# Pairing a nanobody loop with a strand of a DUF6894 protein

An exposed β-strand poses a mixed chemical problem: its backbone needs hydrogen-bond partners, while its greasy side chains need cover from water. The target here, a DUF6894 domain-containing protein from Methylobacterium, presents such a strand, with charged residues on either side. All structures and binding effects described here come from computation, and none has been measured at the bench.

Target sequence: MPTRLYRFHCTDGHDLVVDLRGRRVPTLALVRLHAERVALELMLHGTRLDWSAWHVEVYDADGWSVMTKAFTDVRYDRRVAHDGGDAPWR

Starting nanobody: EVQLLESGGGLVQPGGSLRLSCAASGFTFSNYDMSWVRQAPGKGPEWVSGISKDGSNTYYADSVKGRFTISRDNSKNTLYLQMNSLRAEDTAVYYCARTARLGDGLVLVYRGQGTLVTVSS

Structure prediction before any mutation:
């Protein structure tokens, strides 16, 4: 299954968190899921309390924009386990 | 307040050379790693090169290895990028940035307007 390299940068227009490694992902649906994961990880591990201006900008290997995901649009309760694991998560 | 002023860009033919400079103020320059980032028209930012605070370690994106050389002069609060063997794909606005690590990534702080490099035959 062919994968393509994408980079998941985060920015508020002033600071930029650069994804130096990138991630090889086979579908745009998985790209969207990974962008949400990147935003959640930064919010969980960052020291900032206000992420309202932040977004994920996803670029392909040639540097063209693929999608943008505002941190405010990421849902915290989007858990796979309510389907595949049968256990509630909180 | 972090202030960064890039200069040295211009129009150059393929195979040519340019030297970019970045004057830094508003922070203790010698305490920070620094980077160059470029952004081509309509594309996302691309990290180009980095240098440690004392200048002892340099790093390059694969696309520029062997052609570009980063350096710094801490006595002058200045960062440099020597660009040789320029190609059309090097056309971009170049920004210098103060660098910090965040996990496996880099946090880049850039405040200048950048300097435009155009490589065209």
């Amino acid at each position: 299954m062919p994968t393509r390299l994408y980079r998941f940068h985060c920015t508020d227009g002033h600071d930029l968190v650069v994804d130096l490694r990138g991630r090889r992902v086979p579908t745009l649906a998985l790209v969207r899921l990974h962008a949400e994961r990147v935003a959640l990880e930064l919010m969980l591990h960052g020291t900032r309390l206000d992420w309202s201006a932040w977004h994920v900008e996803v670029y392909d290997a040639d540097g063209w924009s693929v999608m943008t995901k505002a941190f405010t649009d990421v849902r915290y309760d989007r858990r796979v386990a309510h389907d595949g694991g049968d256990a509630p998560w909180r | 307040e972090v202030q960064l002023l890039e200069s040295g860009g211009g129009l150059v033919q393929p195979g040519g050379s340019l030297r970019l400079s970045c004057a830094a103020s508003g922070f203790t320059f010698s305490n920070y790693d620094m980077s160059w980032v470029r952004q081509a028209p309509g594309k996302g930012p691309e990290w180009v090169s980095g240098i440690s605070k004392d200048g002892s370690n340099t790093y390059y994106a694969d696309s520029v290895k062997g052609r570009f050389t980063i350096s710094r002069d801490n006595s002058k609060n200045t960062l440099y990028l020597q660009m040789n063997s320029l190609r059309a794909e090097d056309t971009a606005v170049y920004y210098c940035a103060r660098t910090a690590r965040l996990g496996d990534g880099l946090v880049l702080v850039y405040r200048g307007q950048g300097t435009l490099v155009t490589v065209s035959s």

Numbering is sequential along each chain, without an antibody scheme, and residues numbered 99 or above always belong to the binder. The binder's third variable loop, CDR3, runs alongside target Leu16, Val17 and Val18, while its framework touches target His9, Leu20, Tyr59 and the loop around Gly63. Each design is made from, and compared with, the current lead, initially the starting nanobody.

## The CDR3 backbone along the target strand

Design 1 is Asn31→Ser/Thr99→Gly/Leu106→Gly. Binder Asn31 and Thr99 have no lasting contacts, whereas Leu106 pairs its backbone with target Val18 and rests against Leu20. The combination is predicted to be harmless. Val107 takes over both roles, and Val109 replaces Leu108 as the backbone partner of target Leu16. The loop seems to compensate by sliding along one residue.

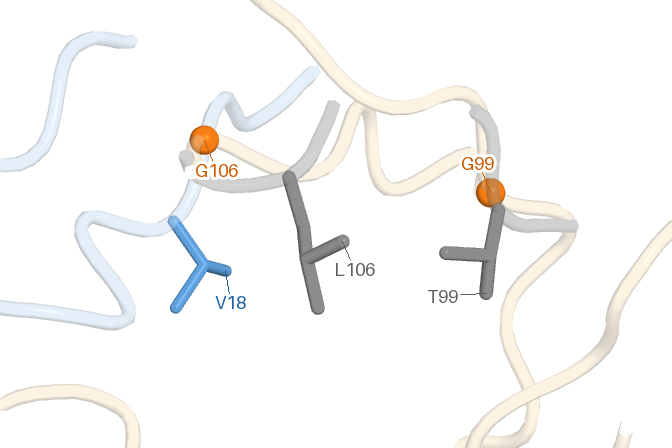
Leu106→Gly and Thr99→Gly with target Val18, the old binder laid onto the new pose, showing old side chains in gray, new ones in orange and target residues in blue. Each close-up shows one of several predicted models, with close polar atoms joined by dashes; some don't hold up in repeat predictions, and the text doesn't count them.

Design 2, Lys53→Pro/Asp104→Ser/Leu106→Gly, alters a noncontacting CDR2 lysine, the aspartate salt-bridged to target Arg21, and the leucine covering target Leu20. It ranks about level with the current lead. Ser104 meets target Trp89, but the backbone bonds from positions 106 and 108 disappear. The contacts do not explain why these losses cost so little.

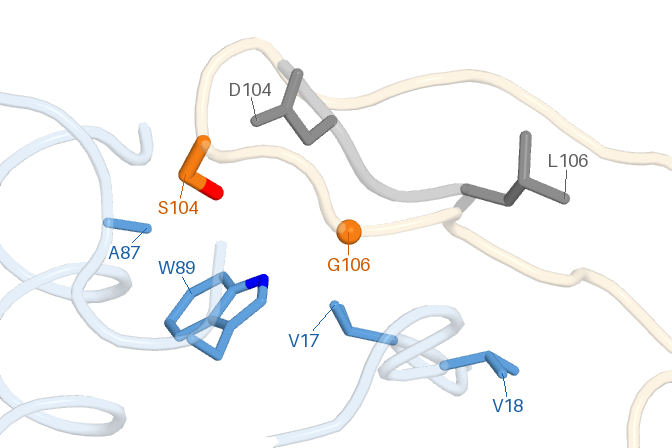
Asp104→Ser and Leu106→Gly in the new pose, with target Val17, Val18, Ala87 and Trp89.

In design 3, Leu102→Arg/Leu108→Phe/Tyr110→Phe, the outgoing Leu102 only grazes target Val17 and Leu42. Leu108 pairs with the backbone of target Leu16 and lies against Leu16 and Val18, and Tyr110 also touches Leu16. This set is predicted to be damaging. No reliable pose emerges, so neither new contacts nor a single culprit can be identified.

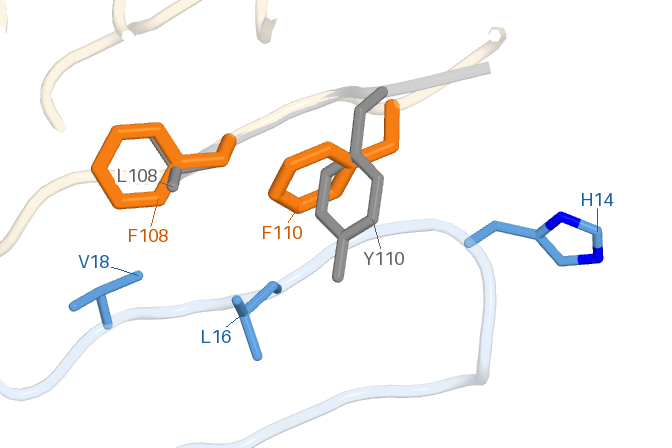
Leu108→Phe and Tyr110→Phe laid onto the earlier pose, with target His14, Leu16 and Val18.

Design 4, Leu102→Pro/Gly105→Ala/Leu108→Thr, replaces the same two leucines and a glycine that skims target Val18. The changes are predicted to be tolerated. In a shifted pose, Thr108 hardly reaches the strand, but the backbones of Ala105 and Val107 bond to target Leu20 and Val18, respectively. New pairing may offset what is lost.

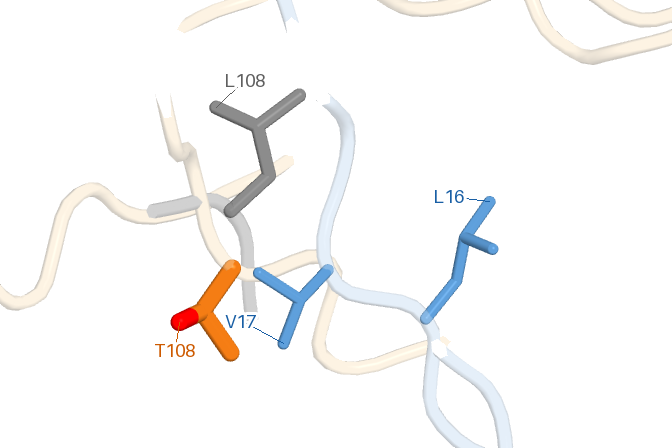
Leu108→Thr in the new pose, with target Leu16 and Val17.

Design 5 makes only Leu106→Ser, at the residue that pairs with target Val18 and covers Leu20. Its rank is essentially unchanged. The binder moves, losing the backbone bonds from 106 and 108 and the salt bridges to target Arg21 and Asp15. Nothing in the contacts accounts for this tolerance.

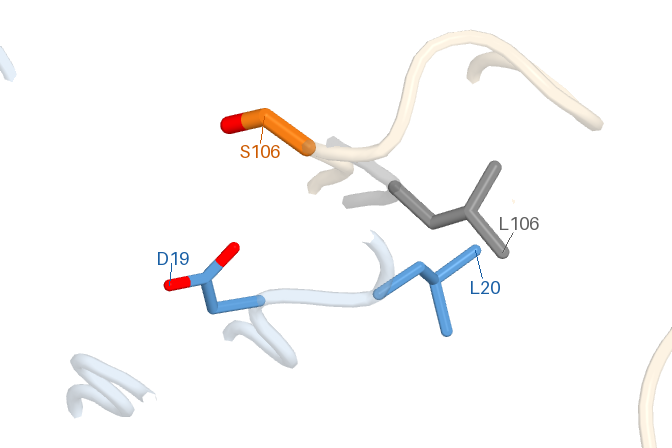
Leu106→Ser in the new pose, with target Asp19 and Leu20.

Design 6, Leu106→Pro/Val107→Leu/Leu108→Thr, changes both strand-pairing leucines and the valine between them, which brushes target Leu16 and Val17. Predicted binding stays about the same. Proline has no amide hydrogen to donate, and Leu107 now supplies the backbone bond to target Val18, perhaps making up for the faint contacts of Pro106 and Thr108.

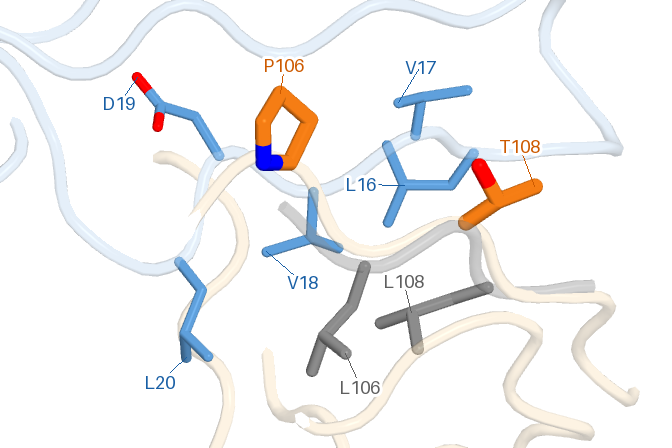
Leu106→Pro and Leu108→Thr in the new pose, along target Leu16 through Leu20.

Design 7 is Thr99→Ala/Leu102→Thr/Leu108→Val. Of the old residues, only Leu108 is firmly engaged, at target Leu16 and Val18. The trio is predicted to be harmless, and the starting nanobody remains the current lead. Although the pose moves, Val108 keeps the backbone bond and both nonpolar contacts, which probably explains the even result.

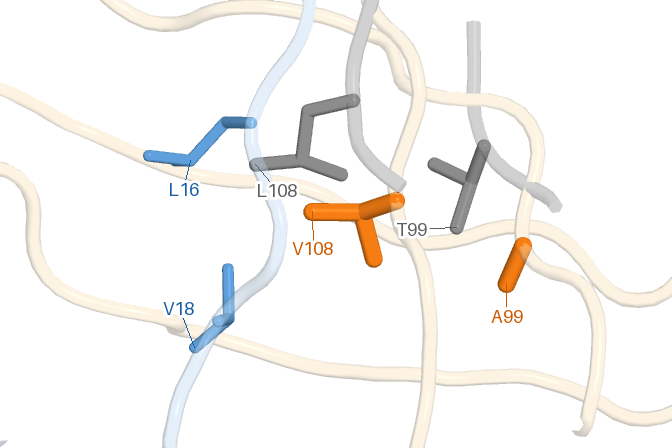
Leu108→Val and Thr99→Ala, with target Leu16 and Val18.

## CDR3 side chains by the strand and helix

Design 8, Ala100→Gln/Gly105→Trp/Val109→Ser, changes three lightly used positions: Ala100 has no stable contact, Gly105 skims target Val18, and Val109 skims target Asp15. It ranks higher and becomes the current lead. Trp105 spreads across target Val17, Glu41, Leu42 and His45, and Ser109 hydrogen-bonds to Asp15, though Asp104 loses its salt bridge. Burial of the broad indole ring and a hydroxyl partner for the carboxylate could both help, but their effects cannot be separated.

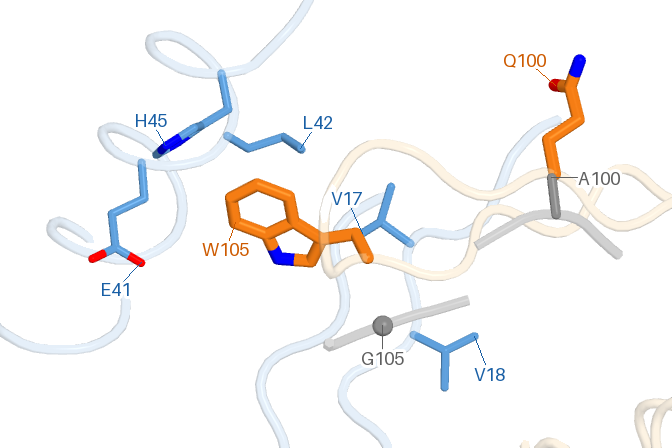
Gly105→Trp and Ala100→Gln, with target Val17, Val18, Glu41, Leu42 and His45.

Design 9, Val107→Ile, enlarges a side chain lying against target Val17. The change is predicted to be tolerated, without gain. Ile107 touches the strand only lightly, and Trp105 trades target His45 for Val38, apparently an even exchange.

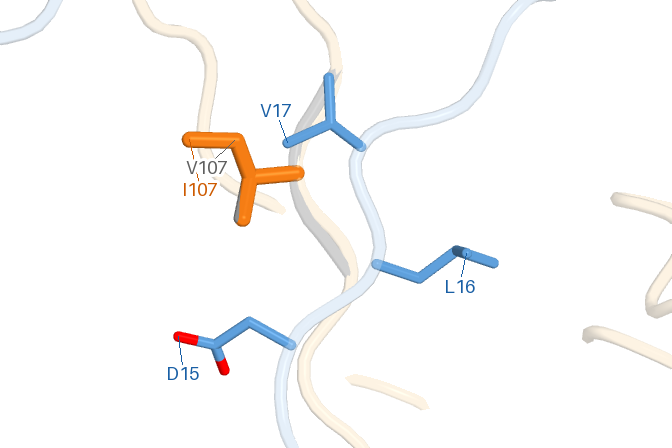
Val107→Ile beside target Asp15, Leu16 and Val17.

Design 10 applies Leu106→Val/Leu108→Ile/Tyr110→Phe to the residues covering target Leu16, Val18 and Leu20. It ranks alongside the current lead. Val106 and Ile108 reproduce the leucines' contacts, suggesting that other aliphatic residues can serve. Phe110 disengages and Ser109 loses its hydrogen bond, while Asp104 regains its salt bridge.

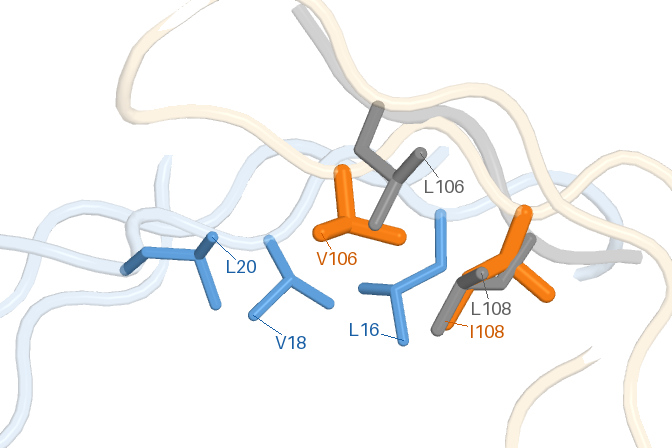
Leu106→Val and Leu108→Ile, with target Leu16, Val18 and Leu20.

Design 11 isolates Leu106→Gly, removing the side chain over target Leu20. The variant is predicted to bind more weakly. The backbone bond to target Val18 survives and Arg101 moves onto Leu20, but Trp105 leaves target Glu41, Leu42 and His45. Glycine was tolerated here in designs 1 and 2, so any cost from lost packing or added flexibility seems to depend on the surrounding sequence.

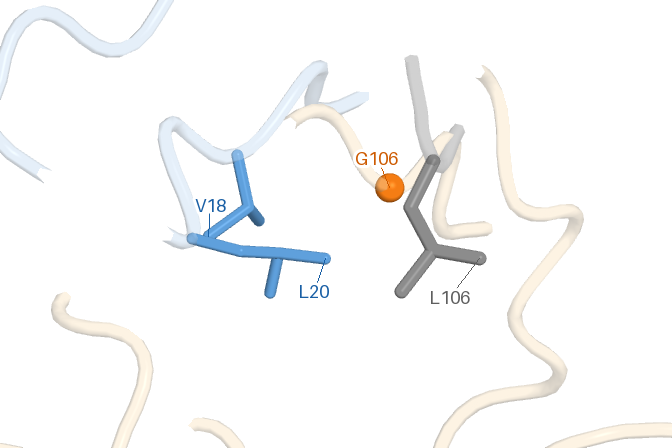
Leu106→Gly beside target Val18 and Leu20.

Design 12, Trp105→Tyr/Leu106→Val/Leu108→Asn, replaces the indole spanning target Val17, Glu41, Leu42 and His45, along with both strand-pairing leucines. Together the changes are predicted to be harmful. Backbone pairing persists, but Tyr105 retains only target Val17, and Asn108 no longer covers target Leu16 or Val18. Reduced nonpolar burial at 105 and 108 is a plausible cause, since Val106 keeps its contacts.

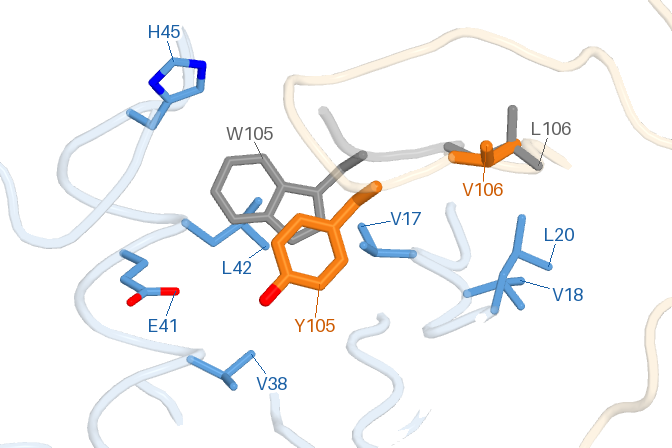
Trp105→Tyr and Leu106→Val, with target residues including Val17, Leu20, Glu41, Leu42 and His45.

Design 13 is Tyr32→His/Leu108→Thr/Ser109→Gly. Binder Tyr32 has no regular partner, Leu108 covers target Leu16 and Val18, and Ser109 bonds to target Asp15. The ranking barely moves. Gly109 gives up that bond, but Thr108 keeps its backbone pairing and adds a hydrogen bond to the backbone of target Leu16, which may compensate for lost packing.

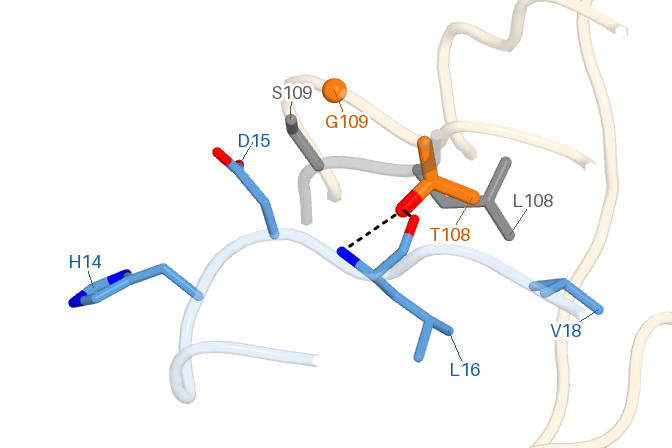
Leu108→Thr and Ser109→Gly, with target His14, Asp15, Leu16 and Val18.

Design 14 makes Leu108→Val alone, shortening the side chain over target Leu16 and Val18. It is predicted to bind far more tightly and becomes the current lead. Val108 keeps its bond and packing with Leu16 as the binder resettles: binder Pro45 hydrogen-bonds to target His9, Arg101 reaches target Leu20, and Asp104 pairs with that residue's backbone. Trp105 leaves target Glu41, Leu42 and His45, so those contacts appear dispensable. Compact, β-branched valine favors strands and may improve the fit, but design 7 included it without gain, so the benefit probably depends on the rest of the loop.

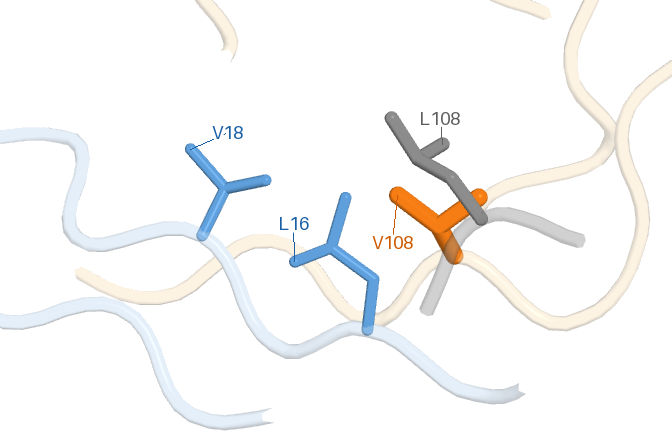
Leu108→Val beside target Leu16 and Val18.

## Position 107 and the framework face

In design 15, Tyr32→His/Lys53→Tyr/Val107→Ile, the first two binder residues lack stable contacts, while Val107 now leans on target Arg90 at the chain's end. The set is predicted to be harmless. Ile107 switches to target Val17, seemingly a neutral trade, and the other two positions stay unengaged.

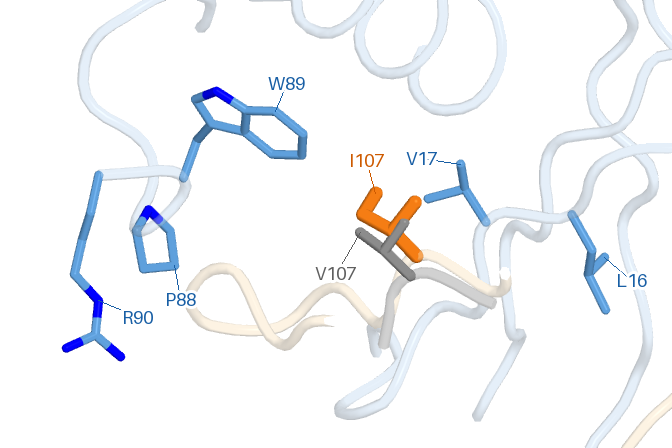
Val107→Ile, with target Leu16, Val17, Pro88, Trp89 and Arg90.

Design 16 is Thr99→Ala/Leu102→Thr/Val107→Ile. Thr99 has no partner, Leu102 rests on target Pro88 and Trp89, and Val107 on target Arg90. The combination is predicted to be advantageous and is carried forward as the current lead. Thr102 releases the target's tail, Ile107 settles on target Val17, and the framework repositions. Binder Val37, Pro45 and Glu46 meet target Leu16, Gly13 and Tyr59, respectively, while binder Lys43 leaves the target's Gly63 loop. This seating may underlie the gain, which looks collective because each change has also appeared in a neutral design.

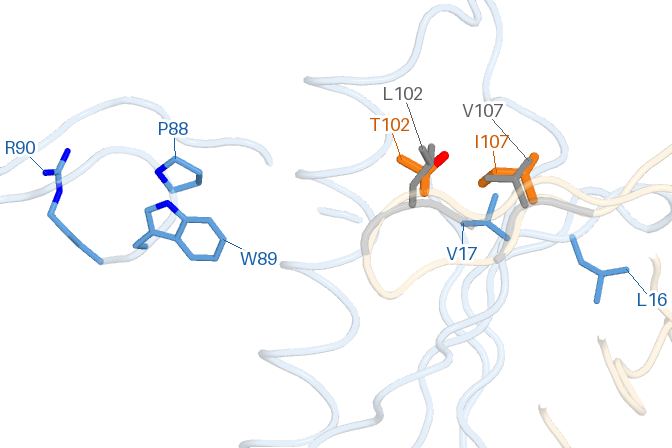
Val107→Ile and Leu102→Thr, with target Leu16, Val17, Pro88, Trp89 and Arg90.

Design 17, Arg101→Glu/Ile107→Tyr/Tyr110→His, alters residues that touch target Leu20, Val17 and, faintly, Asp15. It ranks lower. Glu101 and Tyr107 keep the same partners, yet the framework loses its new contacts and binder Lys43 returns to the target's Gly63 loop. The reversed charge or the bulkier ring at 107 may disfavor the current lead's seating.

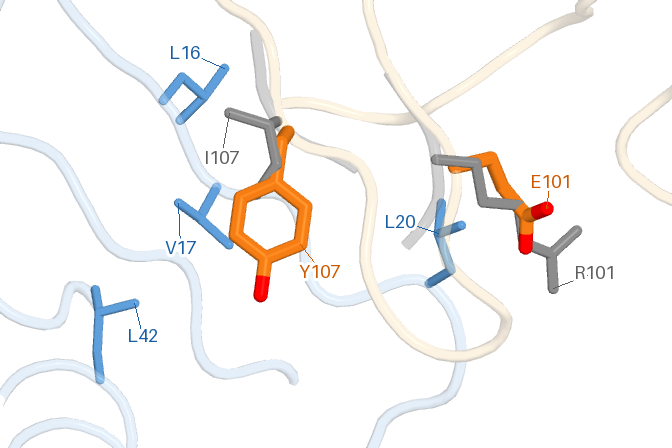
Ile107→Tyr and Arg101→Glu, with target Leu16, Val17, Leu20 and Leu42.

Design 18, Gln100→Gly/Thr102→Leu/Ile107→Val, changes two residues without stable contacts and the isoleucine on target Val17. It is predicted to bind far more weakly. Leu102 finds target Leu42, Val107 scarcely reaches the strand, and the framework again reverts. Undoing part of design 16 while adding a flexible glycine may reshape the loop, though the contacts do not explain the size of the drop.

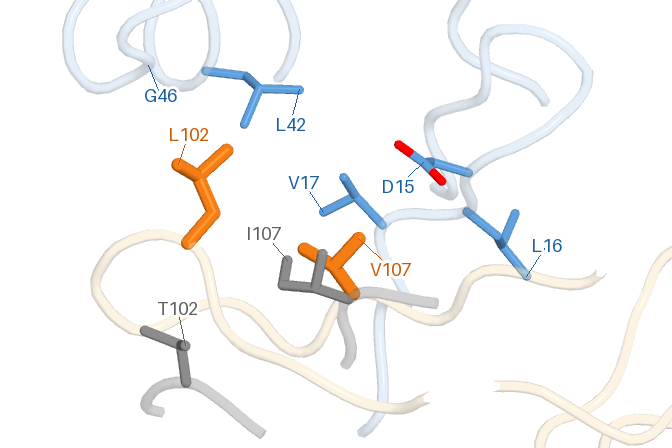
Ile107→Val and Thr102→Leu, with target Asp15, Leu16, Val17, Leu42 and Gly46.

## The whole interface

Design 16 is the best overall, ranking far higher than the start, with a confidently predicted interface. It carries Thr99→Ala/Ala100→Gln/Leu102→Thr/Gly105→Trp/Val107→Ile/Leu108→Val/Val109→Ser.

Final sequence: EVQLLESGGGLVQPGGSLRLSCAASGFTFSNYDMSWVRQAPGKGPEWVSGISKDGSNTYYADSVKGRFTISRDNSKNTLYLQMNSLRAEDTAVYYCARAQRTGDWLIVSYRGQGTLVTVSS

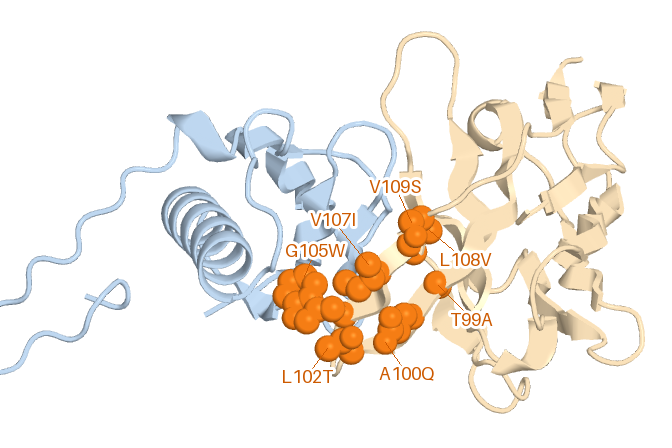
The final complex, with the target in pale blue, the binder in pale orange and side chains that differ from the start as orange spheres.

The predictions favor a CDR3 that pairs with the target strand, the backbones of Asp104, Leu106 and Val108 bonding to target Leu20, Val18 and Leu16. The preferred combination has a large aromatic at 105 against target Val17 through Asp19 and helical Val38, an aliphatic residue at 106 over target Leu20, and compact valine at 108. Isoleucine at 107, on target Val17, is favored in company with Ala99 and Thr102.

Around this core, binder Val37, Trp47 and Tyr59 cover the target's exposed leucines, while binder Asp104 and Asp62 form salt bridges with target Arg21 and Arg7. Once the loop carries Trp105, the predictions disfavor glycine at 106. They also disfavor the tested combinations that put phenylalanine or asparagine at 108, join Glu101 with Tyr107, or restore Leu102 and Val107 alongside Gly100. Because this loop can slide along the strand, each preference is best judged together with its neighbors.